Designing an antibody against a Nocardia carrier domain

A serine at the start of a helix offers its hydroxyl amid leucine and phenylalanine side chains. It marks the site on our target, a carrier domain-containing protein from Nocardia terpenica. Every structure and outcome here comes from computation rather than measurement, and real binding may differ.

Target: MSDSVEPGADVVAWHITESWRRALGVPEIADDDDFFELGGNSLLVTRIVSYLRRELQVEVEMLQVFDTSCFGEFRSVVEESVARSKESAHER

Starting antibody Fv: VH: QVQLKESGPGLVAPSQSLSITCTVSGFSLTRSEINWIRQPPGKGLEWLGMILNPRFLDYNSALKSRLSITKDNSKSQVFLKMNSLQTDDTARYYCARTELNLKDPNLIDYWGQGTLVTVSA VL: DIQMTQTTSSLSASLGDRVTISCRASHDIDDELNWYQQKPDGTLKLLIYYASNLESGVPSRFSGSGSGTDYSLTISNLEQEDVATYFCQQFNRYPLTFGGGTKLEIK

Predicted starting complex, target first:
Amino acid sequence: MSDSVEPGADVVAWHITESWRRALGVPEIADDDDFFELGGNSLLVTRIVSYLRRELQVEVEMLQVFDTSCFGEFRSVVEESVARSKESAHER
Amino acid sequence: QVQLKESGPGLVAPSQSLSITCTVSGFSLTRSEINWIRQPPGKGLEWLGMILNPRFLDYNSALKSRLSITKDNSKSQVFLKMNSLQTDDTARYYCARTELNLKDPNLIDYWGQGTLVTVSA
Amino acid sequence: DIQMTQTTSSLSASLGDRVTISCRASHDIDDELNWYQQKPDGTLKLLIYYASNLESGVPSRFSGSGSGTDYSLTISNLEQEDVATYFCQQFNRYPLTFGGGTKLEIK
């Protein structure tokens, strides 16, 4: 049985960091890290998107990763998307 | 309609350079990844590389020293250059799009018709 | 590099038949595999993506299956328009690599 738990802000941030850490194979991610400088490519973007859909139930477009190649910017975009997803569910 | 069309020299002598132009229409090249793939006659497909932009560019490592892929967004064109041609570089050369606006898989979804390049003395 | 192997290079079948084309990867590719159809004139078209998902506009008689290193494309109720060469392609890592192709003919 899968757990149905809405993640808190700390858990959301942790999963966003984990998505890059796993895809890029690095132990740590800093806010100013450049996705391209860490060896990112479009295949790794696909893995980031898939991870975030699975763990945070958020749909992230591949181009959002390319457009926000600094981690801090990327995290902000995804956090906003998670917040908007919760907002839509409550309005129903 | 999404279209890609390759234009190349047809016949090239050994040791010379190959230049092929991929002209696209029906989509924004600025935000699209373009792949180059070749197929020797009667054989399989070989990925040569891809470009989204100068920072997001990859080559097949086996051919990297001879390849250059560049992109001119204002002309809707992508260029393949290959140096030091030999007869085994004879192939049909394709350009193909990876759609990056999709929320899911990194797919090569549209292909050009391909252009035949023959390397012969 | 991940090597993709299609051991059957040519296959002959009758209209209405069910055919299965196999593809094996040298490494686990975690369903990151596509299937392409190449018509005799050389034009290529995506059929199946992510091992089992049918591309829009592709007839439902095409299906994909498999996992890990072993994958298959199945064509049910074979039609004349299915005369083509079929390629598997992995996107687990660069360079992108293709199987050698399986040419399908109608006898």

Binder residues are labelled VH or VL and numbered sequentially along each chain; unlabelled residues are the target's. The starting design is the first running best.

1. Where does VH p.Glu33Asp + VH p.Asp58Phe + VL p.Arg93Gln stand against the running best? VH Glu33 hydrogen-bonds to Ser42; the other two only graze the target. Prediction: behind. VH Phe58 rests against Asn41, but VH Asp33 loses the hydrogen bond, probably because it is too short.

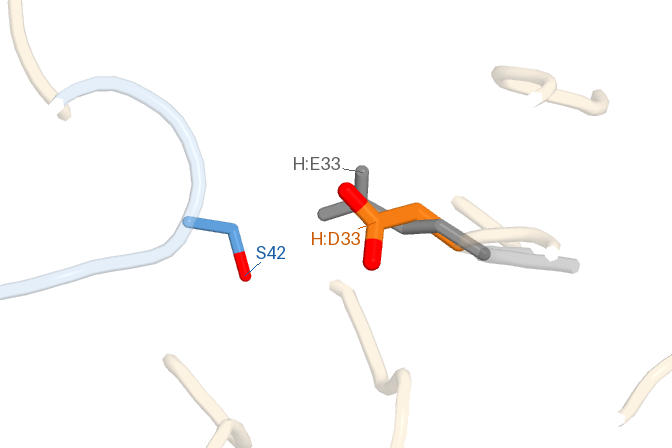
VH p.Glu33Asp near Ser42, with the old binder overlaid on the new pose: old side chain gray, new orange, target blue. Here and below, any dashes link polar atoms that lie close in one sampled model; the text counts only contacts that most of the models share.

2. Does VH p.Arg31Lys + VH p.Phe56Trp + VH p.Asn101Glu + VH p.Pro105Val push affinity up or down? VH Arg31 touches Leu63, and VH Phe56 meets Phe36, Asn41, Ser42 and Phe66. Prediction: neither, it seems. VH Trp56 exchanges Phe36 and Asn41 for Val45 and Met62, perhaps an even trade.

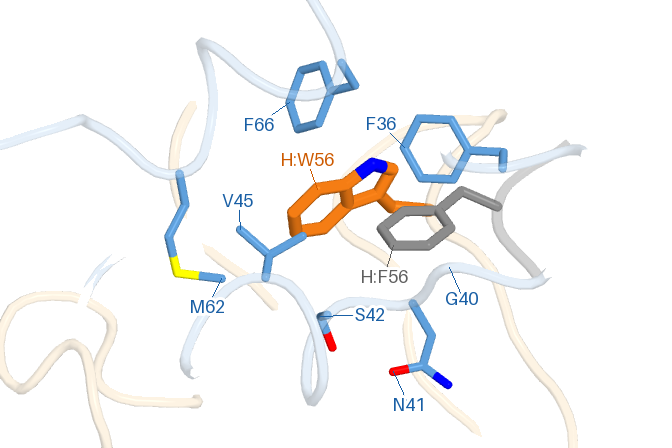
VH p.Phe56Trp with Phe36, Val45, Met62 and Phe66.

3. What is the binding consequence of VH p.Phe56Tyr + VH p.Asn106Val? VH Phe56 lies against Phe36 and Phe66, while VH Asn106 hydrogen-bonds to Ser42. Prediction: negligible. VH Tyr56 keeps both aromatic neighbours, and VH Val106 fits against Ser42 and Leu43, which may offset the lost bond.

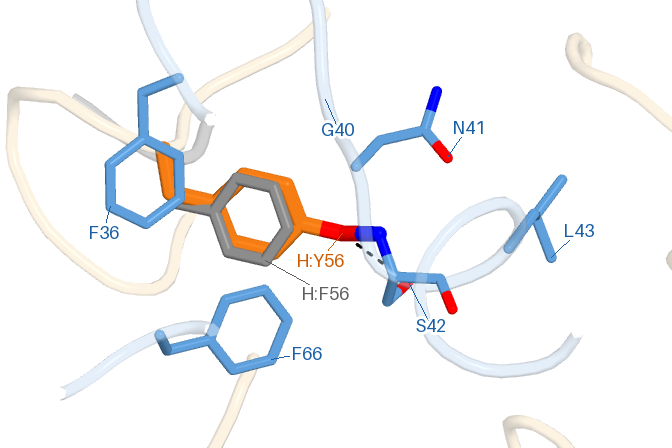
VH p.Phe56Tyr with Phe36, Ser42 and Phe66.

4. How does VH p.Arg55Gln + VH p.Leu100Tyr + VL p.Tyr94Arg + VL p.Leu96Ile compare with the running best? VH Arg55 forms a salt bridge with Asp34, VH Leu100 contacts Met62, Leu63 and Phe66, and VL Tyr94 hydrogen-bonds to Ser42. Prediction: far behind. The antibody cannot be placed reliably, possibly because several anchors change together.

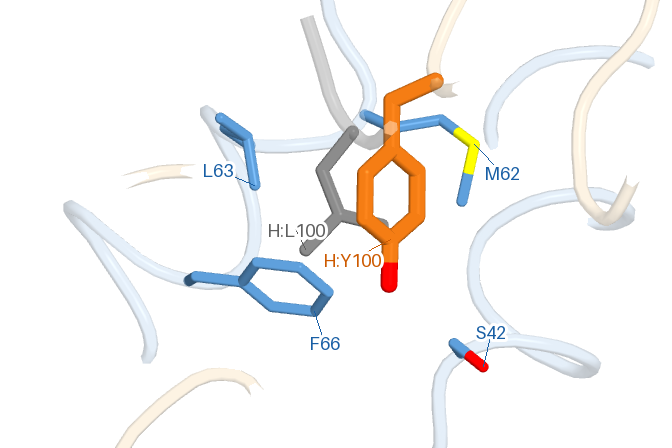
VH p.Leu100Tyr with Met62, Leu63 and Phe66.

5. Which way does VH p.Leu100Ile + VH p.Asn101Leu move affinity? VH Leu100, in CDR-H3, covers Met62, Leu63 and Phe66; VH Asn101 has no lasting partner. Prediction: neither way, apparently. VH Ile100 keeps only Met62 and VH Leu101 stays free, suggesting some latitude in hydrophobic shape here.

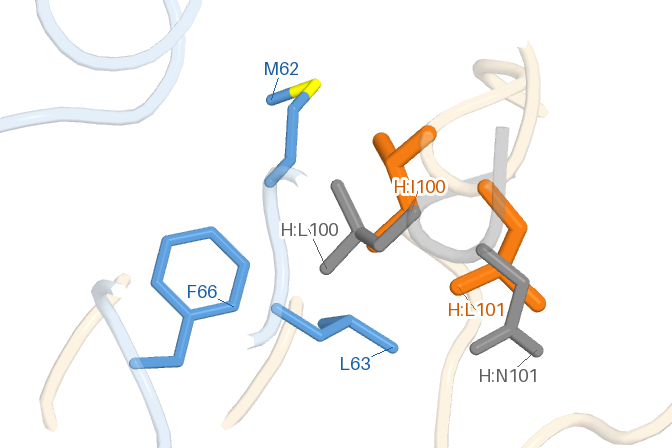
VH p.Leu100Ile + VH p.Asn101Leu with Met62, Leu63 and Phe66.

6. What does VH p.Phe56Tyr + VH p.Leu102Ser mean for binding? VH Phe56, in CDR-H2, touches Phe36, Asn41, Ser42 and Phe66; VH Leu102 brushes Glu61 and Met62. Prediction: improvement, and both replacements carry forward. VH Tyr56 nestles among Phe35, Phe36 and Phe66, while VH Ser102 skims Met62. Aromatic packing or shedding an underused greasy side chain may help; neither is tested alone.

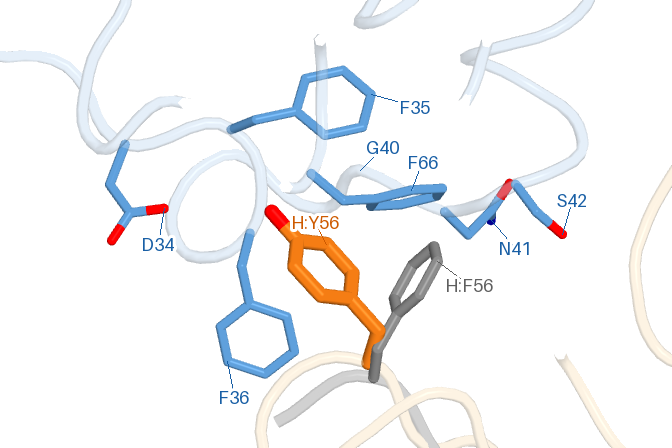
VH p.Phe56Tyr with Phe35, Phe36 and Phe66.

7. Where does VH p.Leu100Phe + VH p.Lys103Tyr + VL p.Tyr94Glu land? VH Leu100 now touches Leu63, VH Lys103 grazes Arg53 and Glu59, and VL Tyr94 engages Asn41, Ser42 and Leu43. Prediction: behind the running best. VH Phe100 reaches Met62 and Phe66, but VL Glu94 retains only Asn41, and VH Arg31 loses a salt bridge to Asp67. Those losses plausibly dominate.

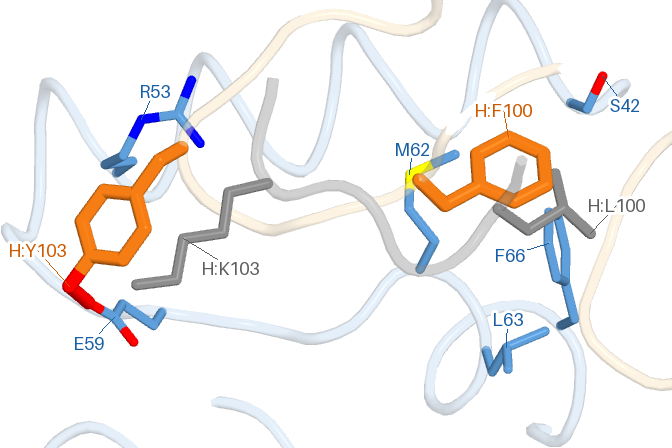
VH p.Leu100Phe + VH p.Lys103Tyr with Arg53, Glu59, Met62 and Phe66.

8. Does affinity rise or fall with VH p.Leu52Ser + VH p.Leu100Gly + VH p.Ser102Asn + VL p.Phe91Leu? VH Leu52 meets Phe66, VH Leu100 meets Leu63, and VL Phe91 meets Leu43. Prediction: it falls steeply. No dependable arrangement emerges, perhaps because too much hydrophobic bulk disappears.

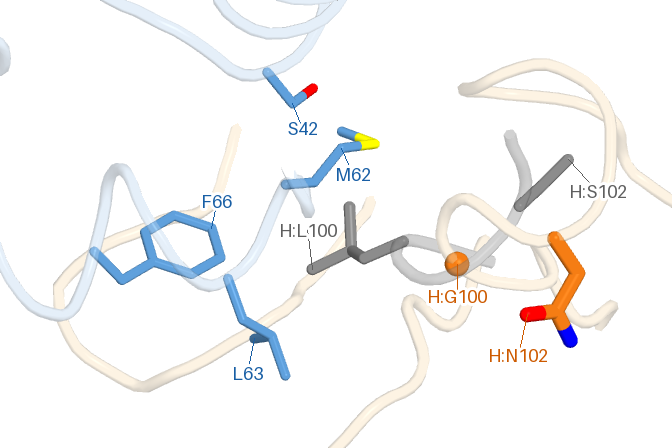
VH p.Leu100Gly + VH p.Ser102Asn with Met62, Leu63 and Phe66.

9. What word describes the effect of VH p.Tyr56Leu + VH p.Asn101Phe? VH Tyr56 sits among the target's phenylalanines, and VH Asn101 brushes Leu63. Prediction: decline. VH Leu56 still reaches Phe36 and Phe66, but the antibody shifts, separating VH Arg31 from Asp67 and VL Phe91 from Leu43. A ring at VH 56 may steady the orientation.

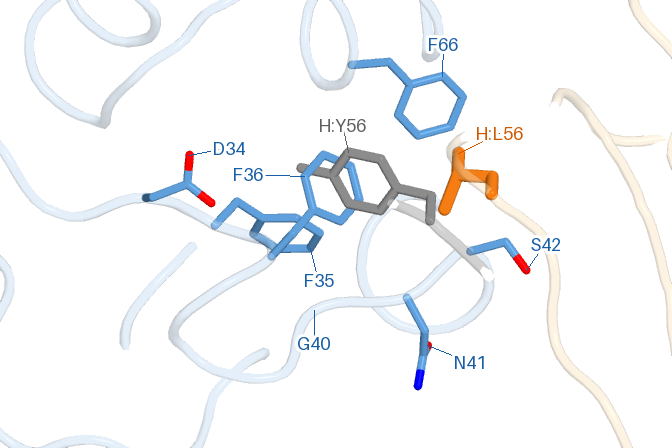
VH p.Tyr56Leu with Phe35, Phe36 and Phe66.

10. Is VH p.Glu33His + VH p.Arg55Tyr + VL p.Phe91Tyr ahead of the running best or behind it? The original residues contact Ser42, Asp34 and Leu43, respectively. Prediction: far behind. The complex is too uncertain to read, though removing the charged partners of Ser42 and Asp34 is a plausible cause.

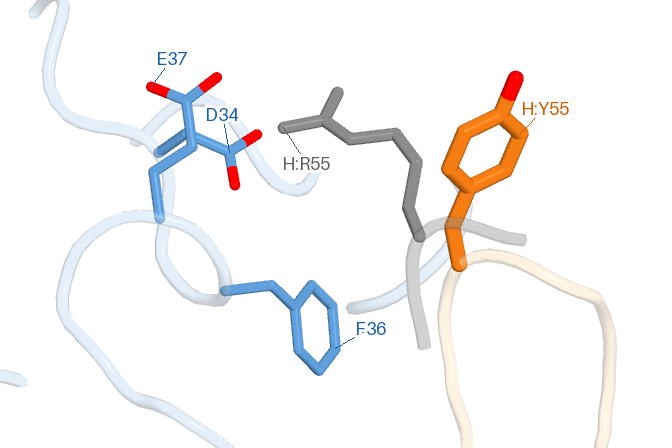
VH p.Arg55Tyr with Asp34, Phe36 and Glu37.

11. Does VH p.Glu33Ile + VH p.Leu100Tyr + VH p.Lys103Arg + VL p.Tyr94Arg send affinity up or down? VH Glu33 and VL Tyr94 hydrogen-bond to Ser42, while VH Leu100 touches Leu63. Prediction: sharply down. This candidate finds no convincing placement; disturbing the serine's partners on both chains may be responsible.

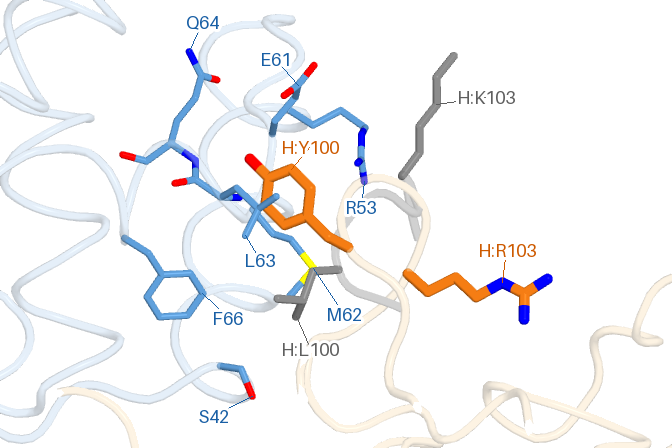
VH p.Leu100Tyr + VH p.Lys103Arg overlaid on the earlier design's pose, with Arg53, Met62, Leu63 and Phe66.

12. What follows from VH p.Glu33Gln + VH p.Arg55Glu + VL p.Asn92Asp? VH Glu33 bonds to Ser42, VH Arg55 pairs with Asp34, and the VL Asn92 backbone bonds to Arg47. Prediction: a large decline. Both hydrogen bonds survive and VL Asp92 adds a salt bridge to Arg47, but VH Glu55 loses contact, probably repelled by Asp34.

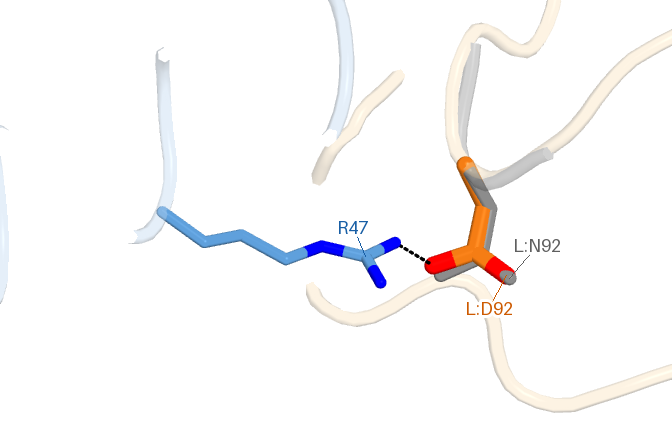
VL p.Asn92Asp with Arg47.

13. Where does VH p.Leu100Val + VH p.Asn106Trp + VL p.Tyr94Met stand? VH Leu100 contacts Leu63; the other two hydrogen-bond to Ser42 and lean on Leu43. Prediction: behind the running best. VH Val100 meets Phe66 instead, VH Trp106 keeps a bond to Ser42 but not to its backbone, and VL Met94 holds only Leu43. The thinner polar network may explain this.

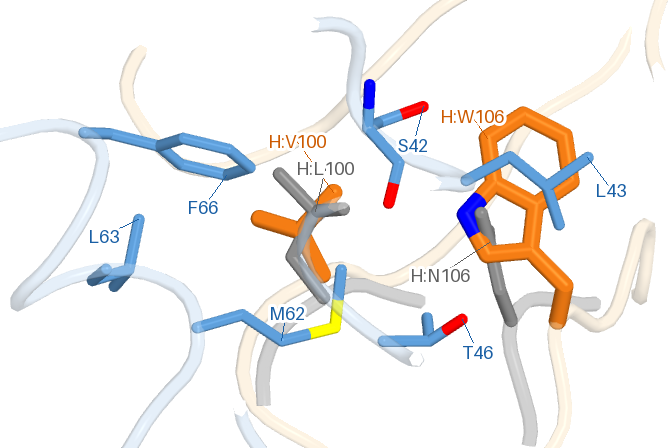
VH p.Asn106Trp + VH p.Leu100Val with Ser42, Leu43 and Phe66.

14. Which way does affinity go with VH p.Asp58Glu + VH p.Pro105Leu + VL p.Glu32Tyr? Neither VH residue has a stable contact, while VL Glu32 forms a salt bridge with Arg47. Prediction: up, and all three carry forward. VH Leu105 meets Thr46, VL Tyr32 lies against Arg47, and VH Glu58 grazes Asn41. Added packing seems to outweigh losing the bridge and the bond from VL Tyr94 to Ser42.

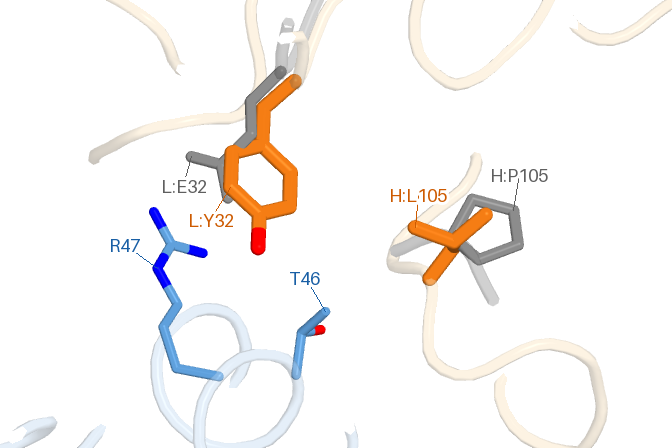
VL p.Glu32Tyr + VH p.Pro105Leu with Thr46 and Arg47.

15. What is the consequence of VH p.Ile34Val + VH p.Leu52Phe + VH p.Asn101Glu + VL p.Arg93Glu? Only VH Leu52 makes a firm contact, with Phe66. Prediction: improvement, and all four join the running best. VH Phe52 spans Leu63 and Phe66, VH Glu101 presses on Leu63, and VH Tyr56 gains hydrogen bonds to Ser42. Fuller coverage of this patch probably helps, though no single replacement can claim the credit.

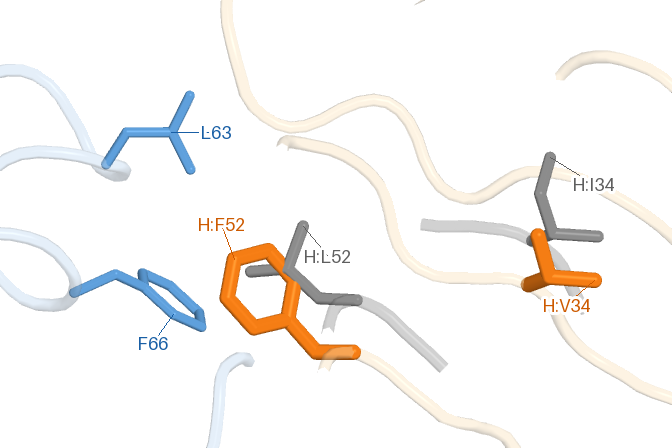
VH p.Leu52Phe + VH p.Ile34Val with Leu63 and Phe66.

16. How does VH p.Leu105Ile + VH p.Asn106Gln + VL p.Phe91Tyr + VL p.Asn92Leu compare? VH Leu105 now skims Thr46 and Met62, VH Asn106 bonds to Ser42, VL Phe91 touches Leu43, and VL Asn92 bonds to Arg47. Prediction: behind the running best. VH Ile105 settles against Thr46 and Ser50, but VH Gln106 leaves Ser42 and VL Tyr91 hardly reaches Leu43, likely loosening the centre.

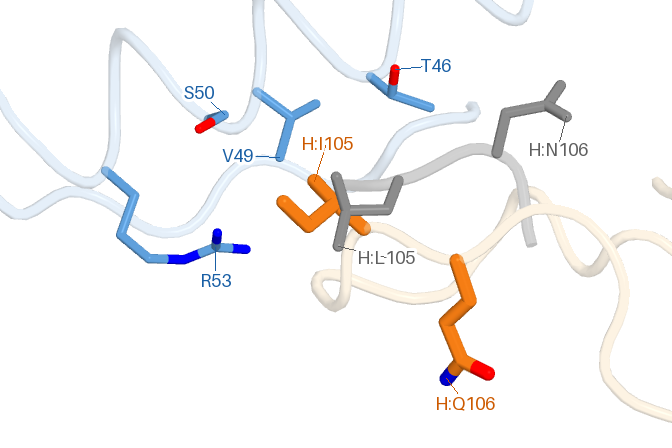
VH p.Asn106Gln + VH p.Leu105Ile with Thr46 and Ser50, the old binder overlaid on the new pose.

17. Does VL p.Tyr32Glu + VL p.Tyr94Val push affinity up or down? VL Tyr32 covers Thr46 and Arg47; VL Tyr94 touches Asn41 and Leu43 and again bonds to Ser42. Prediction: down. The Arg47 salt bridge returns, but VL Val94 makes only glancing contact and VH Tyr56 loses its Ser42 bonds. Valine may be too small here.

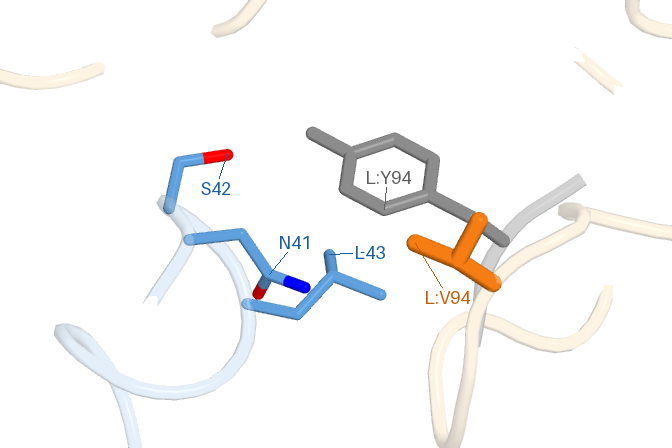
VL p.Tyr94Val with Asn41, Ser42 and Leu43.

18. What effect does VH p.Arg31Lys + VH p.Asn106Val + VL p.Phe91Asn have on binding? VH Arg31 contacts Leu63 and Asp67, VH Asn106 bonds to Ser42, and VL Phe91 touches Leu43. Prediction: essentially none, so the running best stays. VH Lys31 keeps Leu63, and VH Val106 fits against Ser42 and Leu43. The Asp67 bridge, some Ser42 bonds and the VL 91 packing fade, so contacts do not explain the tie.

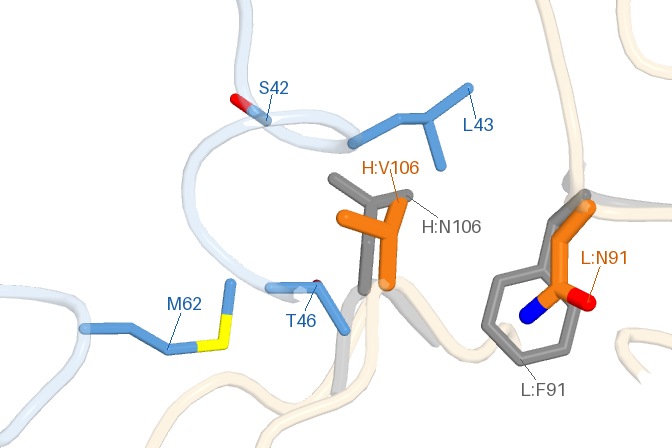
VH p.Asn106Val + VL p.Phe91Asn with Ser42 and Leu43.

The overall best is candidate 15, which also inherits the replacements of candidates 6 and 14. It is predicted to be far better than the start, with moderate confidence in its interface.

Final design: VH: QVQLKESGPGLVAPSQSLSITCTVSGFSLTRSEVNWIRQPPGKGLEWLGMIFNPRYLEYNSALKSRLSITKDNSKSQVFLKMNSLQTDDTARYYCARTELESKDLNLIDYWGQGTLVTVSA VL: DIQMTQTTSSLSASLGDRVTISCRASHDIDDYLNWYQQKPDGTLKLLIYYASNLESGVPSRFSGSGSGTDYSLTISNLEQEDVATYFCQQFNEYPLTFGGGTKLEIK

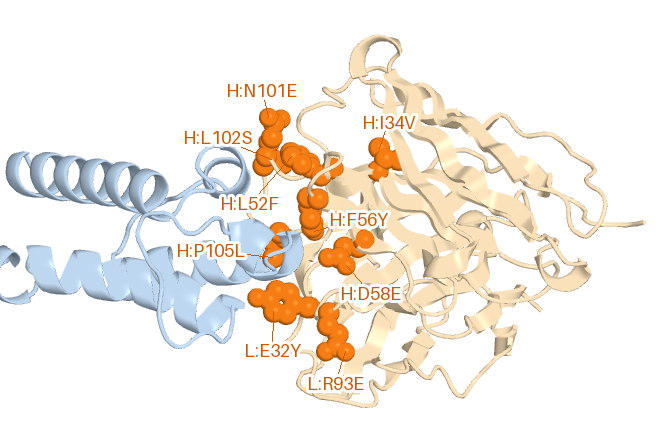
The final complex, with the target pale blue, the binder pale orange and side chains that differ from the start as orange spheres.

What does this target want? The predictions favor hydrogen-bonding partners around Ser42, notably VH Glu33 and VL Tyr94, and a positive VH Arg55 facing Asp34. Around these, they favor aromatic rings at VH 52 and VH 56 over Leu63, Phe66 and Phe36, a medium hydrophobic side chain at VH 100, and tyrosine at VL 32 against Thr46 and Arg47. VH 106 accepts compact asparagine or valine, while candidates with larger residues there fare worse.

The predictions argue against stripping hydrophobic bulk or replacing VH Glu33, VH Arg55 or VL Tyr94. Every candidate that alters one of those three falls behind, although always alongside other replacements.